User: What surface of the target does the binder cover?

Model: The target is a HIT family protein from Lachnospiraceae, possibly a single domain of it. The binder, a nanobody, covers a mostly helical patch edged by loops. Structures and outcomes here are computed, so experiments might show something different.

User: Here is the target: MNCYYCNDKEKLDSLMLKICDLRTSTLYLFKDQKHKGKCILVFNQHKTEIFQLTELEKQNFMSDISDAAEAIYNIYNPDKINYAIYGDIVSHLHMHLTPKYINGPEWGMAFKDSIKPIELSDYEYNENILKIKNFLLNNIK

And the starting nanobody, numbered sequentially rather than by an antibody scheme: QVQLQESGGGLVQPGGSLRLSCAASGSISSISLVGWYRQPPGKQREWVATIFRNGSISYADSVKGRFAISRDNAKNTVYLQMNDLKPEDTAVYYCNAWNGSSNSWGQGTQVTVSS

Computed backbone of the complex, before any changes:
């Protein structure tokens, strides 16, 4: 199975950094920060479609999406958050949480893979992770 | 870019209290996060507390139950109430604001806890 969420930690680490575990998902900061604050929320089991989840898993996954989006909203102050599930290349269920800004890239369009990724320093990545994690700790009872 | 100025530091005995203030030159209600960091002697700067735009608050484990962060948007000021101070709280305390993309830092105020 060619799923880097399951089987290839080196590939996963090249693309994103773990923030924290949520109810049924793991939240990652995407390394290409073209859209400031972009995160990937990854379902903890290898499921490939939403309809494969139990009712409780759907409720928990939606709550995880909502909590992550609220963190992004309050930290990055985006004009909108775009929510997208793709699976053509990597089928493991994951949600792109893409903050968007009126004067920023791809306003009015779906996000695109960057030709030139916008990378941060290690210090900056760690600071962004801390901000998101600290927000979410207040929302987990 | 907001400018930040800390005040309220000083010398205090163990068990004592201090209240730090951070005055901002722009509206803090438009800032995504405001908070406090500290740099103990010979150590790296460490996070202390954050207040988010929605009013939620987070603390470092080492200060939970002893420190309280608050803000007054009308006065463009953030406060850190420090109670039950301990020698390990000795540090330069820095105010920090995050606007969604970058940090602004104050110049710091010294807190010394010593008998």

Binder Trp98, in CDR3, packs against target Ile75, Tyr76 and Lys131 and hydrogen-bonds to the Ile75 backbone. With glutamine in place of Trp98, is predicted binding stronger or weaker?

Model: Far weaker. No reliable pose emerges, probably because glutamine cannot replace the ring's broad nonpolar surface.

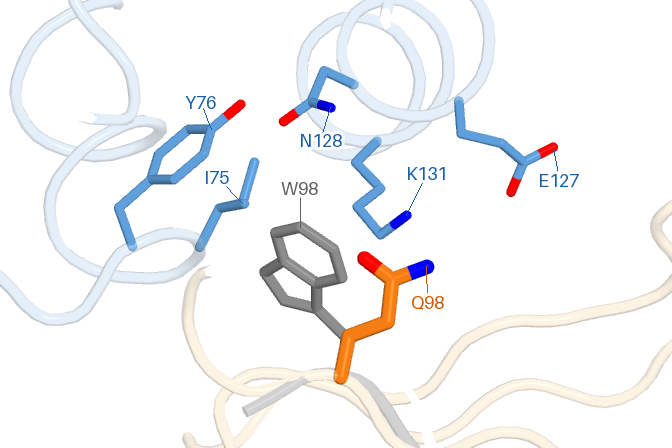
Glutamine in place of Trp98, overlaid on the earlier pose near target Ile75, Tyr76 and Lys131, with the old side chain gray, the new one orange and target residues blue. Here and below, any dashes link polar atoms that lie close in one sampled model; only those that persist from model to model count as bonds in the text.

User: Binder Ser32, in CDR1, touches target Ile75 and hydrogen-bonds to its backbone. Does histidine in place of Ser32 sacrifice predicted strength?

Model: Yes, heavily. The model finds no convincing complex. A ring may be too bulky so near the target's backbone.

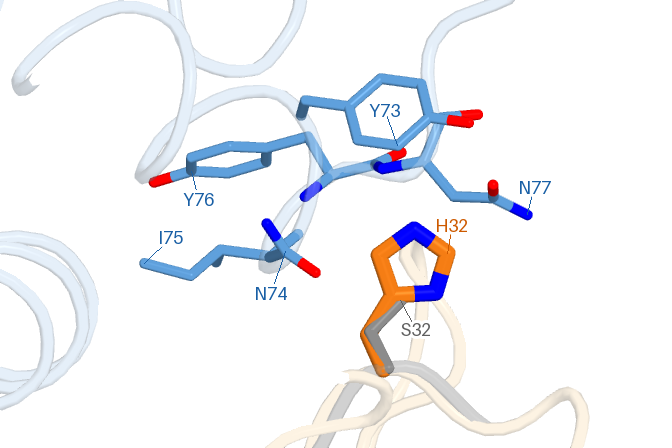
Histidine in place of Ser32, overlaid on the earlier pose near target Asn74, Ile75 and Tyr76.

User: Binder Ser56, in CDR2, grazes target Phe135 and Asn138. Judge valine in place of Ser56: does modelled binding drop?

Model: No, it climbs, making this the best design so far. Valine packs against target Phe135, Asn138 and Asn139, and binder Ser58 gains a hydrogen bond to Asn138. The branched nonpolar side chain likely covers surface that serine left open.

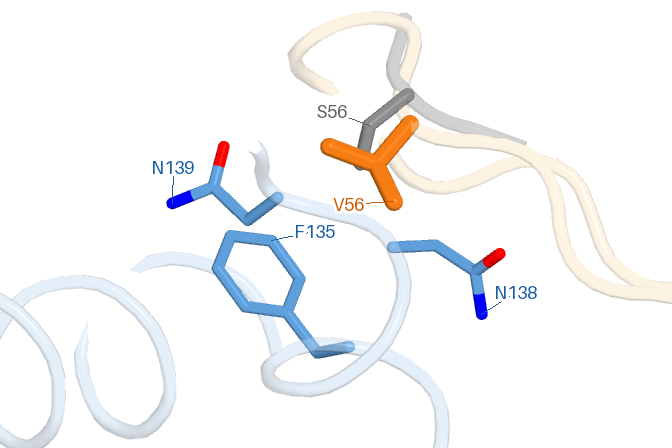
Valine in place of Ser56, with target Phe135, Asn138 and Asn139.

User: Binder Phe52, in CDR2, rests on target Ile75, Asn134 and Phe135. Which way does predicted binding move with tyrosine in place of Phe52?

Model: It stays about flat, so phenylalanine remains. Tyrosine still packs on target Ile75 and Phe135 and hydrogen-bonds to the backbone of Lys131 and Phe135, but loses Asn134. The gains may just offset that loss and the cost of burying a hydroxyl.

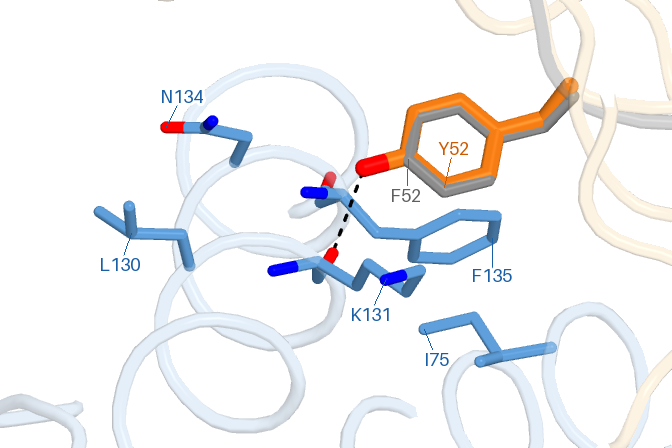
Tyrosine in place of Phe52, with target Ile75, Lys131, Asn134 and Phe135.

User: Binder Ser58, in CDR2, touches target Asn134 and hydrogen-bonds to Asn138. Is aspartate in place of Ser58 expected to bind more strongly or more weakly?

Model: Much more weakly, with no dependable pose. A larger, charged group may be hard to bury against these neutral amides.

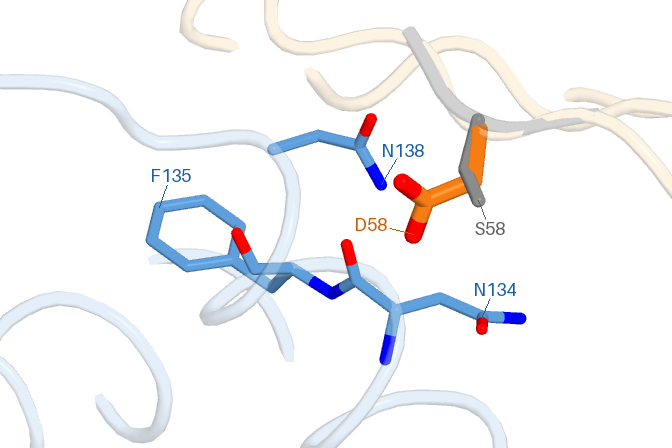
Aspartate in place of Ser58, overlaid on the earlier pose near target Asn134, Phe135 and Asn138.

User: Binder Arg53, in CDR2, hydrogen-bonds to target Asn77. Does tyrosine in place of Arg53 cost computed strength?

Model: Yes, a great deal. Tyrosine makes no lasting contact, and the binder's framework Tyr37 loses a hydrogen bond to target Glu127. Arginine's flexible reach probably suits this polar loop better than a rigid ring.

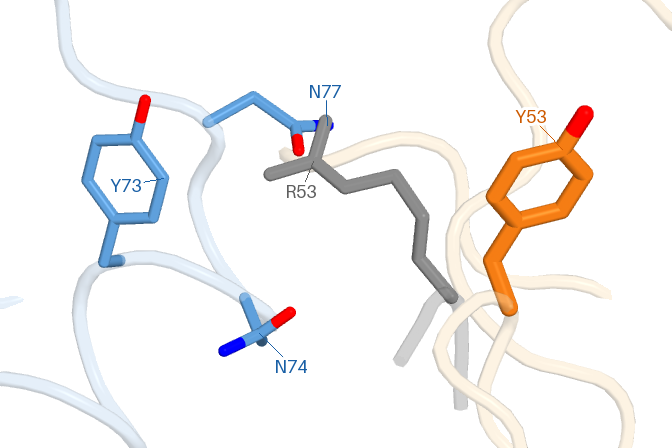
Tyrosine in place of Arg53, with target Tyr73, Asn74 and Asn77.

User: Back to binder Ser58, beside target Asn134 and Asn138. Does predicted binding drop with valine in place of Ser58?

Model: Yes, sharply. Valine packs on both asparagines without the hydrogen bond, while binder Phe52 loses target Asn134 and binder Val56 loses target Phe135 and Asn138. The extra bulk seems to lift its neighbors off the helix.

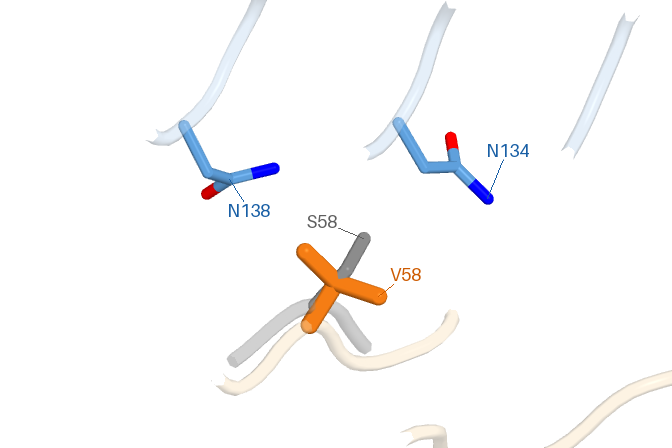
Valine in place of Ser58, with target Asn134 and Asn138.

User: Binder Trp98 still lies on target Ile75, Tyr76 and Lys131, bonded to the Ile75 backbone. Where does modelled binding go with phenylalanine in place of Trp98?

Model: Upward, and this variant, which also carries Val56, becomes the best design so far. Phenylalanine keeps the packing without the hydrogen bond. Binder Tyr37 gains packing on target Glu127, though binder Ser58 loses its bond to target Asn138. A compact aromatic ring may simply seat better.

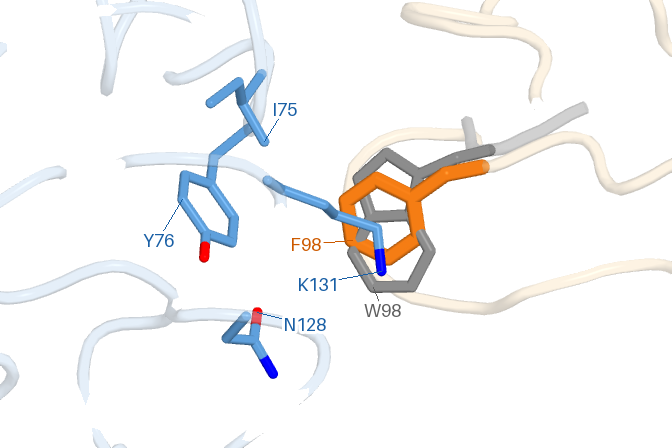
Phenylalanine in place of Trp98, with target Ile75, Tyr76 and Lys131.

User: Binder Ile57, in CDR2, only brushes target Asn138. Stronger or weaker predicted binding with leucine in place of Ile57?

Model: Weaker. Leucine's backbone hydrogen-bonds to target Asn138, and binder Ser58 regains its bond there, so the contacts don't explain the decline.

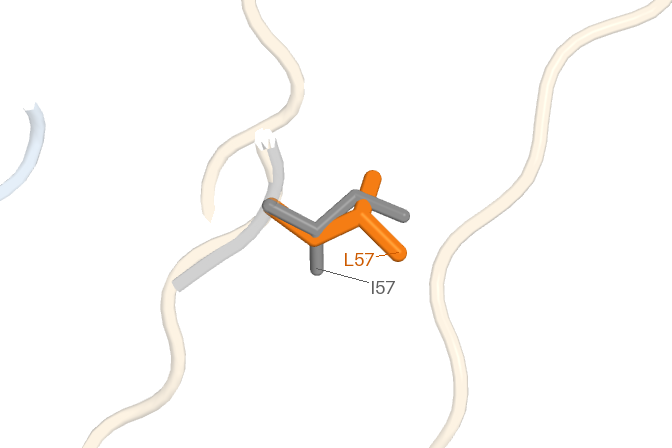
Leucine in place of Ile57, with no target residue near enough to draw.

User: Binder Phe98 packs against target Ile75, Tyr76 and Lys131. Does tyrosine in place of Phe98 give up predicted strength?

Model: Yes, a lot. Tyrosine keeps target Ile75 and Lys131 but loses Tyr76, and binder Tyr37 lets go of target Glu127. Since tryptophan is tolerated, the likely trouble is a hydroxyl at the ring's tip rather than size alone.

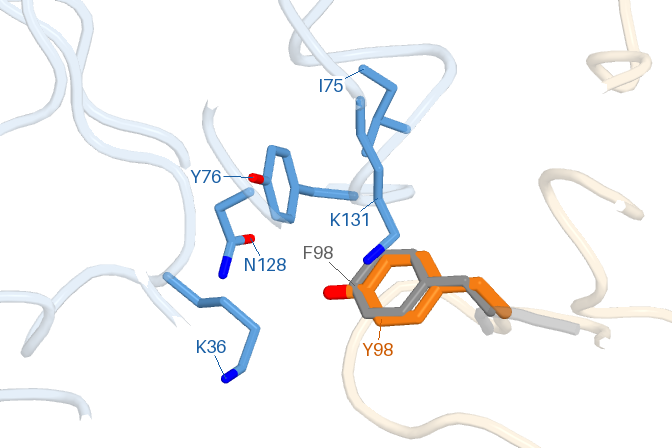
Tyrosine in place of Phe98, with target Ile75, Tyr76 and Lys131.

User: Binder Asn103, in CDR3, skims target Lys131. Does computed binding fall with glutamine in place of Asn103?

Model: Yes, steeply. Glutamine only grazes target Tyr123, Glu127 and Lys131. Binder Tyr37 loses packing on Glu127, and binder Ser58 trades packing on target Asn138 for a hydrogen bond. These small shifts hardly account for so large a loss.

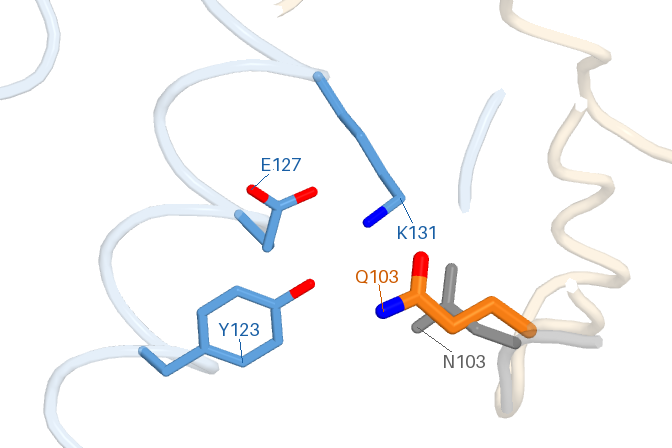
Glutamine in place of Asn103, with target Tyr123, Glu127 and Lys131.

User: Binder Gly100, in CDR3, lightly touches target Ile75, Tyr76 and Asn77. Which direction does predicted binding take with leucine in place of Gly100?

Model: Far downward, and the pose becomes uncertain. The loop may need glycine's small size or backbone freedom.

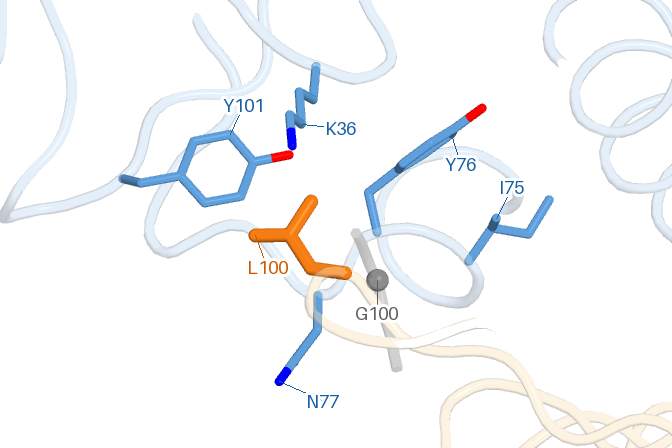
Leucine in place of Gly100, with target Lys36, Ile75, Tyr76 and Asn77.

User: With Phe98 present, binder Ser58 packs on target Asn134 and Asn138. In this setting, does aspartate in place of Ser58 make modelled binding stronger or weaker?

Model: Far weaker, again without a credible pose. The same result in both settings suggests the site itself disfavors aspartate.

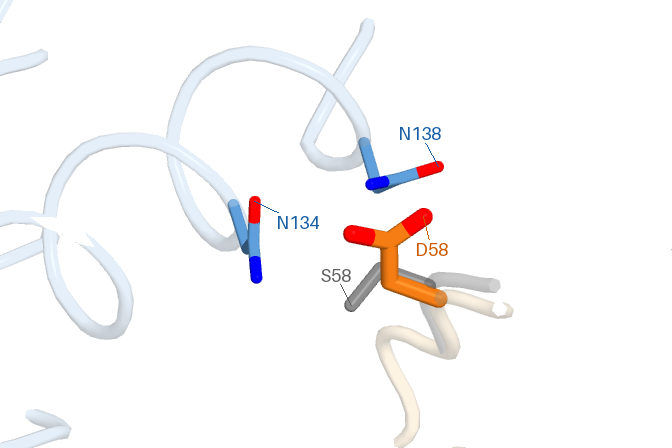
Aspartate in place of Ser58, with target Asn134 and Asn138.

User: Binder Phe52 still sits on target Ile75, Asn134 and Phe135. Does arginine in place of Phe52 sacrifice expected strength?

Model: Yes, severely. The binder finds no settled placement. This largely nonpolar spot accepts either ring tried, but probably not a buried charge.

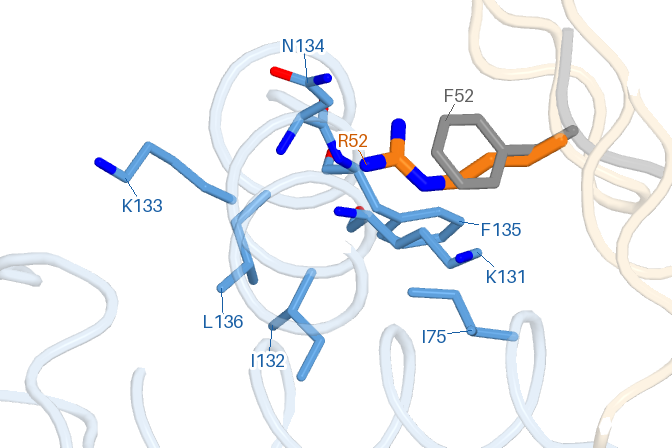
Arginine in place of Phe52, overlaid on the earlier pose near target Ile75, Asn134 and Phe135.

User: Return to binder Gly100, just touching target Ile75, Tyr76 and Asn77. Does predicted binding drop with alanine in place of Gly100?

Model: Yes, though less than with leucine. Alanine packs on target Lys36, Tyr76 and Tyr101 and forms a backbone-to-backbone hydrogen bond with Tyr76, while binder Arg53 gains target Tyr73 and Asn74. But binder Asn99 loses its backbone bond to target Asn77, and binder Tyr37 and Ser58 lose packing. Even a methyl group appears to shift the fit.

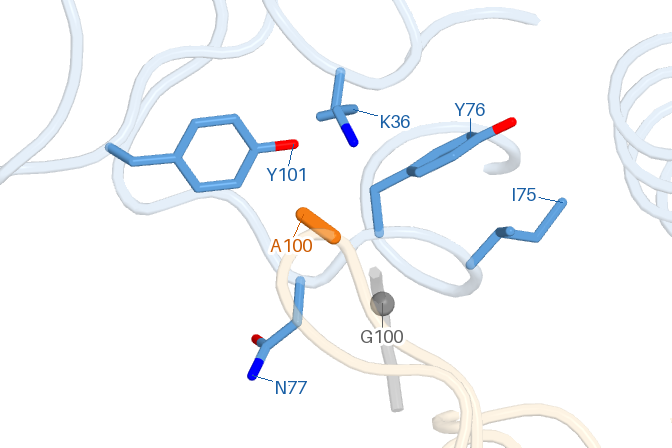
Alanine in place of Gly100, with target Lys36, Tyr76 and Tyr101.

User: Binder Ser101, in CDR3, packs against target Lys36. How does computed binding move with valine in place of Ser101?

Model: Downward. Valine hardly reaches target Lys36, binder Leu33 loses target Ile75, and binder Ser58 swaps packing on target Asn138 for a hydrogen bond. A small polar residue may better suit the charged lysine.

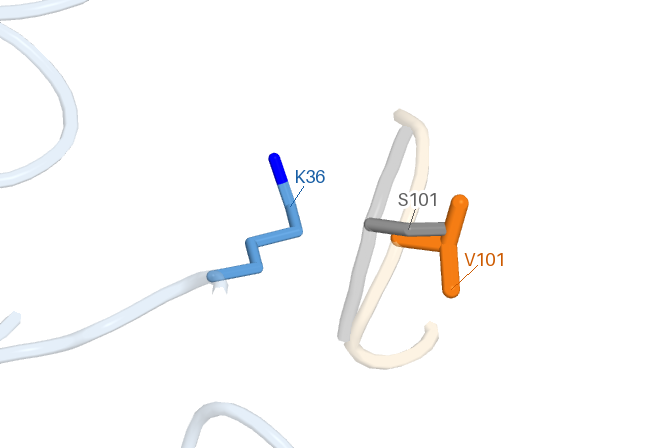
Valine in place of Ser101, with target Lys36.

User: Binder Val56 covers target Phe135, Asn138 and Asn139. Is predicted binding stronger or weaker with glycine in place of Val56?

Model: Weaker. Glycine keeps no consistent contact, and binder Asn54 and Ser58 lose packing on target Asn74 and Asn138, respectively. As with serine, there seems to be too little side chain to cover this patch.

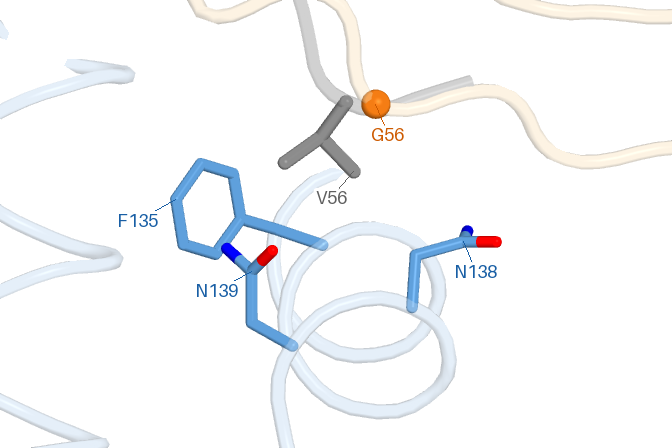
Glycine in place of Val56, with target Phe135, Asn138 and Asn139.

User: Binder Ser58 still packs on target Asn134 and Asn138. Does alanine in place of Ser58 cost modelled strength?

Model: No, strength improves, making this the best design so far. Alanine touches only target Asn134. Given the aspartate and valine variants, space is probably tight, and serine's hydroxyl is apparently dispensable.

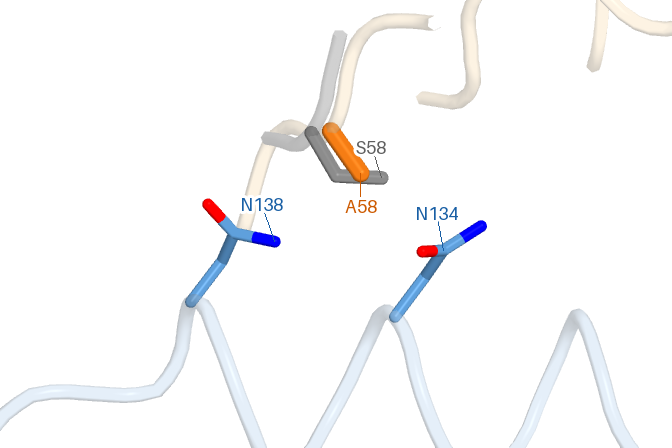
Alanine in place of Ser58, with target Asn134 and Asn138.

User: Which design is best overall?

Model: The one with the mutations to Val56, Ala58 and Phe98. It has a confidently modelled interface and is predicted to bind far better than the start.

Its sequence is: QVQLQESGGGLVQPGGSLRLSCAASGSISSISLVGWYRQPPGKQREWVATIFRNGVIAYADSVKGRFAISRDNAKNTVYLQMNDLKPEDTAVYYCNAFNGSSNSWGQGTQVTVSS

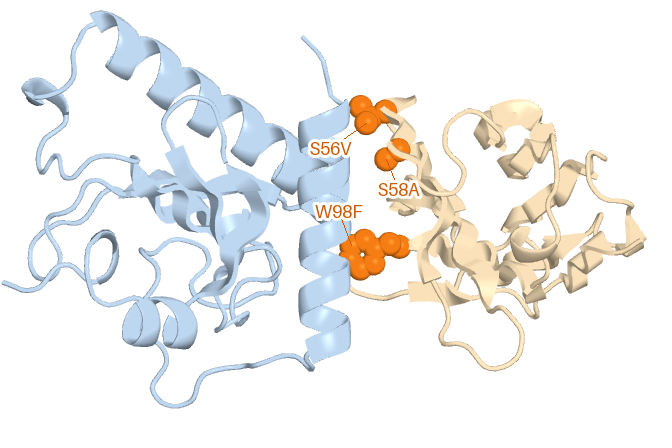
The whole final complex, with the target pale blue, the binder pale orange and the changed side chains as orange spheres.

User: What does this target want from a binder?

Model: The predictions favor aromatic rings on either side of target Ile75: phenylalanine at binder position 98, toward target Tyr76 and Lys131, and phenylalanine or tyrosine at binder position 52, toward target Phe135. They favor valine at binder position 56 to cover the end of that helix, and little more than a methyl group at 58, against target Asn134.

Around this core, they favor keeping binder Ser32 bonded to the target's Ile75 backbone, binder Arg53 to target Asn77 and binder Tyr37 to target Glu127. Binder Ile57, Gly100, Ser101 and Asn103 also outperform their tested replacements.

In the binder, they disfavor charge at 52 or 58, extra bulk at 32, 58 or 100, and glutamine or tyrosine at 98. Added hydrogen bonds alone do not reliably improve predicted binding, and a good local fit that leaves neighboring contacts intact seems to matter more.